Researcher: The surface this nanobody covers on translation initiation factor IF-3 is a helix with its neighbouring strands and loops.

The target sequence is: MNPKTKINHQIRAKELRVLTDTGENYGVLSLSEALAKAQELGLDLIEISPNAEPPVAKIMDYGKFQYQQSKKLKEAKSRAHVTETKSLQVKIGTSEHDLELKAKNASKWLKEGHRVKINLFLVGRSKYAEMDFKKERLGRVLTLISEEYKIAGEPVKSPKGLTIILERAAKK

The starting binder is: DVQLVESGGGLVQPGGSLRLSCAASESFFSGRVMAWYRQGPGEQRELVAVILPNGYTMYADSVKGRFTISRDNAKNMVYLLMSNLRPEDTAVYYCNRKVSDPWGQGTQVTVSS

A model of the two together, with the target as the first chain:
């Protein structure tokens, strides 16, 4: 038994976000509800993210979980590939050529399984027309990206501008 | 297989209005950024407006304040309401997700004085 990984009655959290191995999401359940659901399915309740709020647990066979973790560790060490968030910056002075290059990089990173964070920077004080033009640059780069993607949340406004995050879309 | 169809174009006088429609399949449309483009005679295709799944909009300077992009996610529709039309707005208008996707037939808008 891995002392870091808590399962079933070892779990102390009052509430858990509960997922299955196949992607079903039961939402936030009490510990007793989560244990009952795992028992109903003949599986284990495994606390996979104890530091989340609420902690995240997965319902699956513990032996299978251990095998998958061992396999993931071997693959991570031998391949050195990590899913990352790659950043791009767009500003009012970004030329069409530069936007195309940025879109190619975004497409490559999405194809590699990374998330792409696009920052539209608003430098200095902007007139209303310049603000809309800067938004246009963001729209343009979004249409130039060739790889299939989806928006991973709403645009985030900050003092420096606007941020949007992309992730790879399933092709099916 | 047909993924989208543009419609609603026509002949209008300067200062007039038109509303373009884009009907898309659910698989093409759902959760995706959508945009309107146009191509005038002898010109390159240019981006007109972009709309995100949540309704956030972005516009080219040439149409800001005159055109409104909108979407109906339940019906998989995108619209372009064009107001105060000018001869320079004469073009074939296209709806799409991104430049690299296949293009539809478009819909012709002609603004004639």

Modeller: Every structure and outcome here is computed, and none is measured. Numbering is sequential along each chain, not by an antibody scheme. Substitutions are in the binder, and residues numbered above 113 belong to the target.

Researcher: What does p.Val33Tyr do?

Modeller: Val33, in CDR1, rests against target Ile151. Predicted binding is greatly reduced. The mutant has no reliable pose, perhaps because the ring is too bulky here.

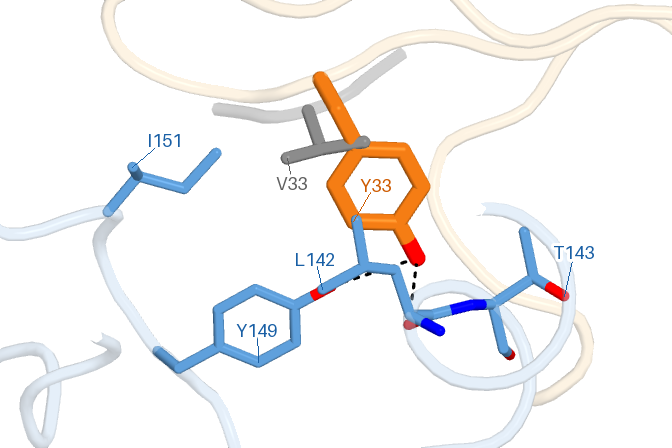
p.Val33Tyr near target Tyr149 and Ile151, with the old side chain gray, the new one orange and target residues blue. Here and below, any dashes link polar atoms that lie close in one sampled model; the discussion ignores those that don't recur across predictions.

Researcher: And p.Lys98Tyr?

Modeller: Lys98, in CDR3, lies against Thr143, Ser146 and Glu148, hydrogen-bonding to the Ser146 backbone and forming a salt bridge with Glu148. The mutant comes out far behind in the prediction. Its placement is uncertain; a rigid, neutral ring probably cannot stand in for a flexible, charged chain.

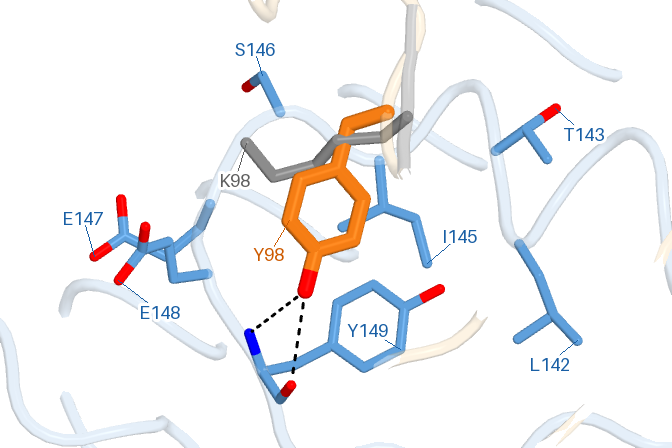
p.Lys98Tyr beside target Thr143, Ser146 and Glu148.

Researcher: What about p.Lys98Gly?

Modeller: Removing that same side chain is predicted to diminish binding sharply. Glycine only grazes Thr143, suggesting that lysine's reach matters. The starting design remains the running best.

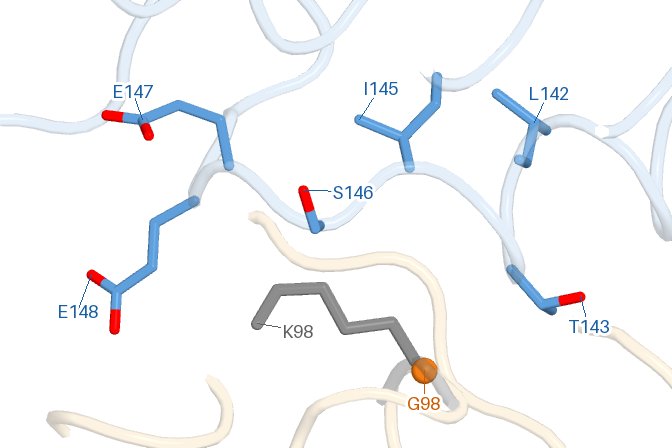
p.Lys98Gly with target Thr143, Ser146 and Glu148.

Researcher: How does p.Met58Leu + p.Ser100Pro fare?

Modeller: Met58, in CDR2, covers Lys135, Leu138 and Gly139 on the helix, while Ser100, in CDR3, meets Ser146. The pair is far inferior by the score, and no dependable complex emerges. Leucine's branching or proline's backbone constraint could be responsible.

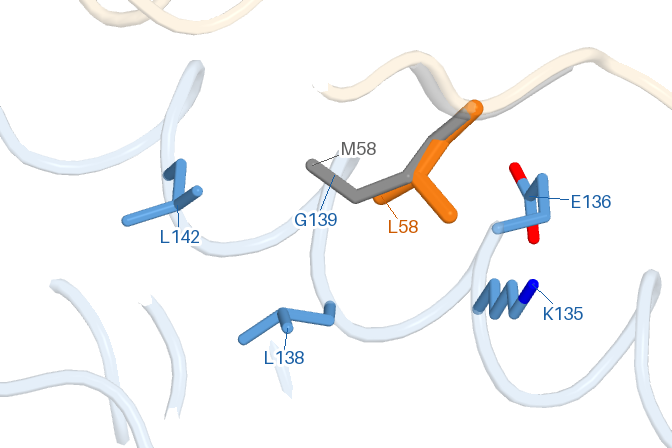
p.Met58Leu, laid onto the earlier design's pose, near target Lys135, Leu138 and Gly139.

Researcher: What happens with p.Asn54Arg?

Modeller: Asn54, in CDR2, touches Glu154 in a target loop. Predicted binding is improved, making this the running best. Arginine touches the same glutamate. Opposite charges may help, although no salt bridge appears to explain the gain.

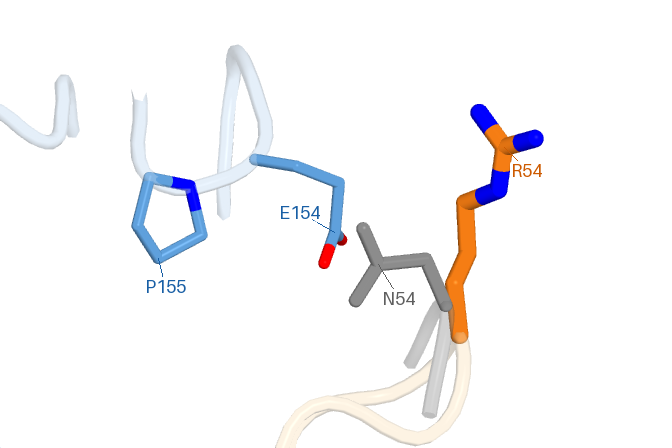
p.Asn54Arg beside target Glu154 and Pro155.

Researcher: And p.Tyr59Leu on that background?

Modeller: Tyr59, in CDR2, only brushes Glu136. Predicted binding is essentially unchanged, so tyrosine stays. Leucine makes marginal contact with Asp132 and Glu136, consistent with a peripheral position.

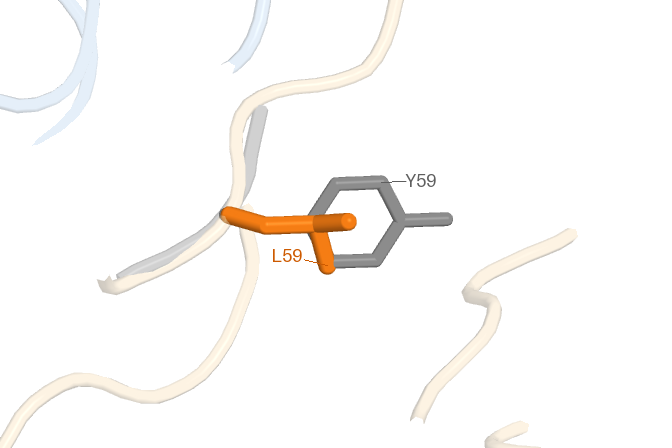
p.Tyr59Leu, with no target residue close enough to draw.

Researcher: What of p.Val33Ile + p.Met58Phe?

Modeller: In the running best, Val33 contacts Tyr149 and Ile151, and Met58 contacts Lys135 and Leu138. This mutant comes out ahead in the prediction, and both substitutions carry forward. Keeping those partners, Ile33 adds Leu142 and Thr143, and Phe58 adds Gly139 and Leu142. The binder's Thr57 backbone gains a hydrogen bond to Lys135, while its Lys64 loses a salt bridge to Asp132. Fuller hydrophobic packing around Leu142 is a plausible cause, but neither substitution can take sole credit.

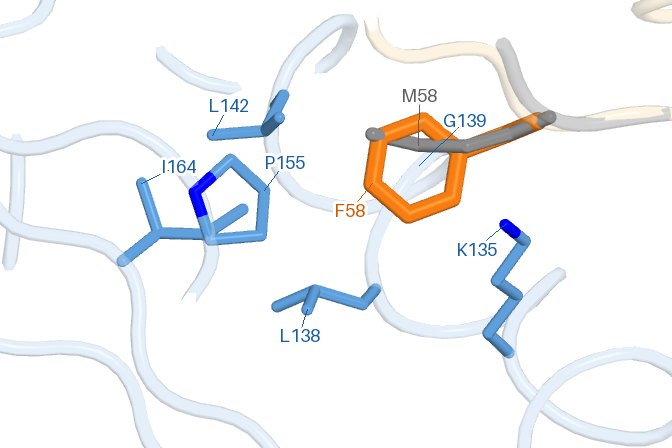
p.Met58Phe among target Lys135, Leu138, Gly139 and Leu142.

Researcher: How about p.Ile33Leu + p.Tyr56Arg?

Modeller: Ile33 spans helix and strand as just described; Tyr56, in CDR2, lies against Lys135 and Pro155 and hydrogen-bonds to that lysine. Predicted binding is reduced. Leu33 loses Thr143 and Ile151, and Arg56 puts positive charge near Lys135, which loses its hydrogen bonds to binder positions 56 and 57. Poorer fit and repulsion may both contribute.

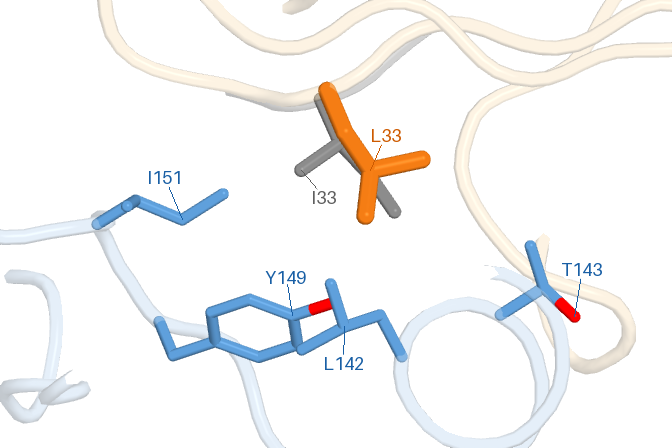
p.Ile33Leu among target Leu142, Thr143, Tyr149 and Ile151.

Researcher: And p.Leu52His + p.Ser100Thr?

Modeller: Leu52, in CDR2, sits against Glu154 and Pro155, and Ser100 against Ser146. By the score, this mutant is far inferior. It cannot be placed reliably. Histidine may fit poorly, but the two effects cannot be separated.

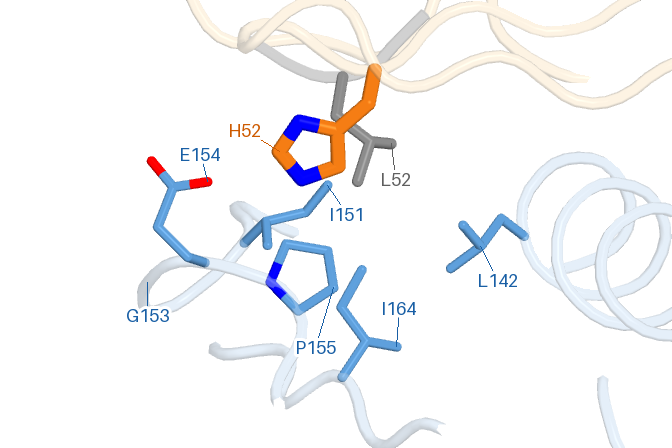
p.Leu52His near target Ile151, Glu154 and Pro155.

Researcher: What does p.Leu52Thr do?

Modeller: Replacing that same leucine with threonine is predicted to boost binding, giving a new running best. Thr52 keeps Pro155 and hydrogen-bonds to Glu154. Elsewhere in the binder, Gly31 forms a backbone-to-backbone hydrogen bond with Ile151, Tyr56 reaches Leu162, and Asp101 no longer sits near the like-charged Glu148. A small hydroxyl-bearing residue probably suits the glutamate and lets the loops settle closer.

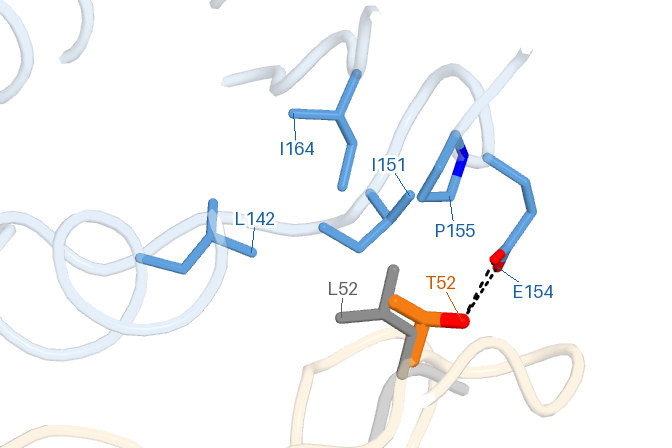
p.Leu52Thr beside target Glu154 and Pro155.

Researcher: How does p.Phe58Pro compare?

Modeller: Phe58 covers Lys135, Leu138, Gly139 and Leu142. Predicted binding is strongly reduced. Proline reaches neither leucine, and the neighbouring Thr57 loses its backbone hydrogen bond, so both packing and backbone geometry likely suffer.

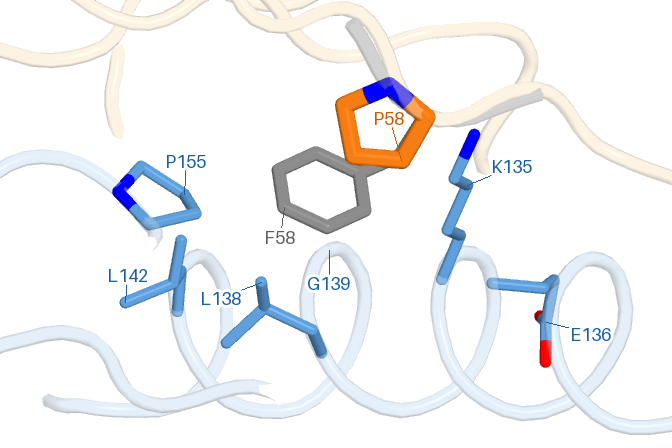
p.Phe58Pro facing target Lys135, Leu138 and Leu142.

Researcher: And p.Thr52Arg?

Modeller: Thr52 bonds to Glu154 and touches Pro155. The prediction puts this mutant far behind, without a trustworthy pose. Arginine is presumably too large here, despite the nearby negative charge.

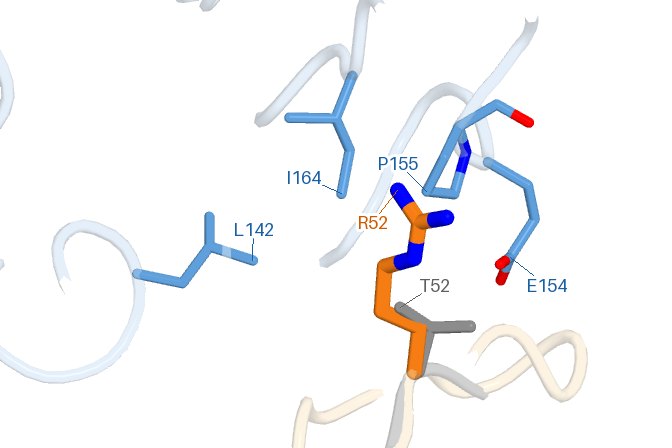
p.Thr52Arg, overlaid on the earlier design's pose, near target Glu154 and Pro155.

Researcher: What about p.Ala35Tyr?

Modeller: Ala35, in CDR1, scarcely reaches Thr143. Tyrosine is predicted to diminish binding greatly. No convincing arrangement results, possibly because the ring crowds the helix.

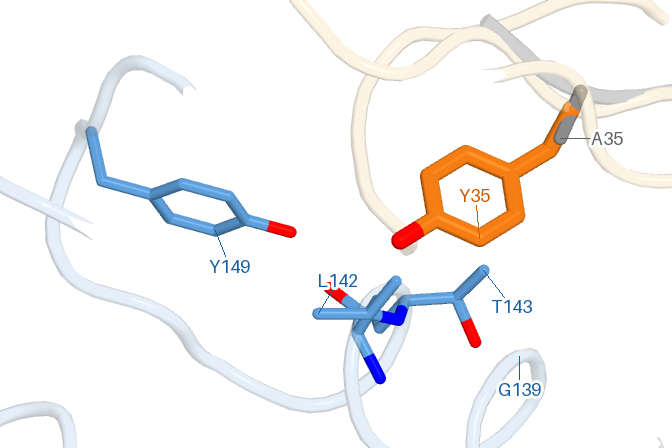
p.Ala35Tyr, placed on the earlier design's pose, near target Leu142 and Thr143.

Researcher: What comes of p.Val50Pro + p.Tyr56Trp?

Modeller: Val50, in CDR2, skims Gly139 and Thr143; Tyr56 contacts Lys135, Pro155 and Leu162. The pair is inferior by the score. Pro50 makes no consistent contact, Trp56 trades Leu162 for Leu138, and binder Ile33 loses Thr143 and Ile151. Either substitution might shift how the binder sits.

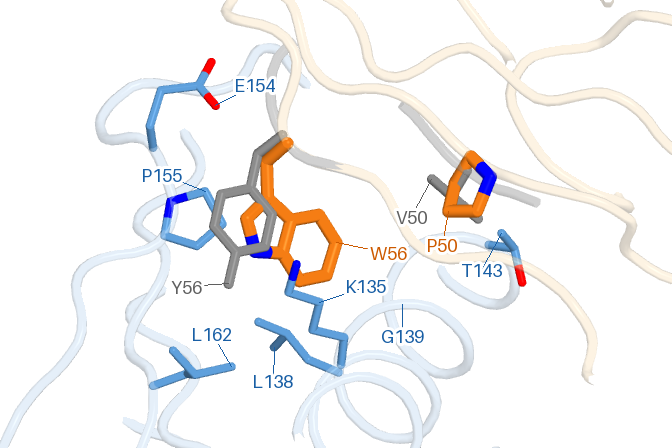
p.Val50Pro + p.Tyr56Trp with target Lys135, Leu138, Pro155 and Leu162.

Researcher: And p.Lys98Val?

Modeller: Lys98 now runs along Thr143, Ile145, Ser146 and Tyr149. Predicted binding is much reduced, and the pose is unresolved. As with tyrosine and glycine, losing a long, flexible chain may be the problem, even with no salt bridge at stake.

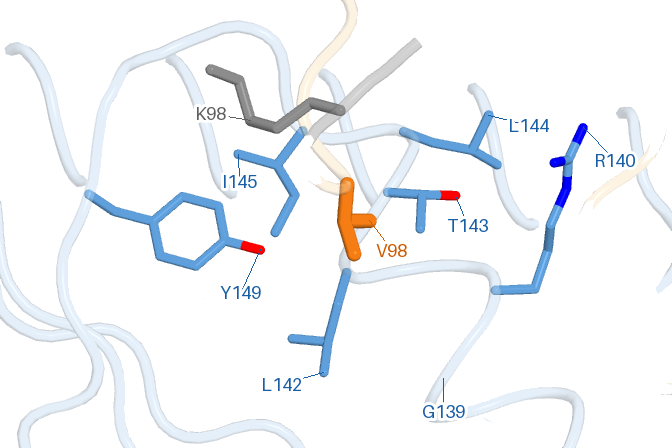
p.Lys98Val, set on the earlier design's pose, near target Thr143, Ile145 and Tyr149.

Researcher: How does p.Ile33Val + p.Phe58Leu fare?

Modeller: Ile33 touches Leu142, Thr143 and Ile151, and Phe58 also reaches Leu142 from its place on the helix. The mutant comes out far behind in the prediction. Val33 keeps only Ile151, and Leu58 only Lys135 and Leu138. Both lose Leu142, which supports its importance without isolating either substitution.

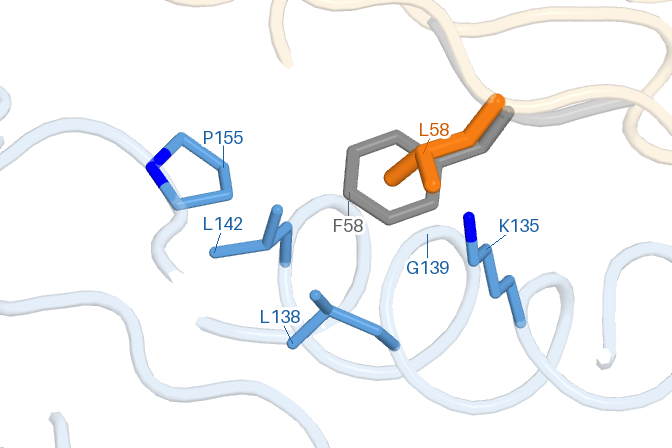
p.Phe58Leu near target Lys135, Leu138 and Leu142.

Researcher: Which design is best overall?

Modeller: The one carrying p.Val33Ile + p.Leu52Thr + p.Asn54Arg + p.Met58Phe. Its predicted binding is greatly improved over the start, and its interface is modelled with confidence.

Its sequence is: DVQLVESGGGLVQPGGSLRLSCAASESFFSGRIMAWYRQGPGEQRELVAVITPRGYTFYADSVKGRFTISRDNAKNMVYLLMSNLRPEDTAVYYCNRKVSDPWGQGTQVTVSS

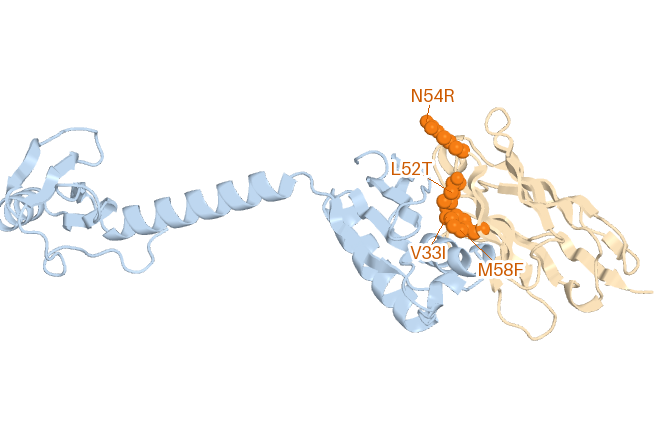
The whole final complex, target pale blue and binder pale orange, with side chains that differ from the start as orange spheres.

Researcher: What does this target want from a binder?

Modeller: The predictions favor hydrophobic coverage around target Leu142, supplied jointly by binder Ile33 and Phe58, with Tyr56 against Lys135 and Pro155. Near target Glu154, they favor a small hydrogen-bonding residue at binder position 52 and arginine at 54.

They also favor keeping the binder's long Lys98 along the helix end and adjoining loop. Binder Arg32 and Arg97 form salt bridges with Glu148, while Tyr37, Leu47 and Val99 gather around Thr143, though no mutant tests those residues.

The predictions argue against large rings at binder positions 33 and 35, a long side chain at 52, proline at 58, and shrinking 33 and 58 together. Positive charge beside target Lys135 also looks unfavorable, although that evidence comes from a paired substitution.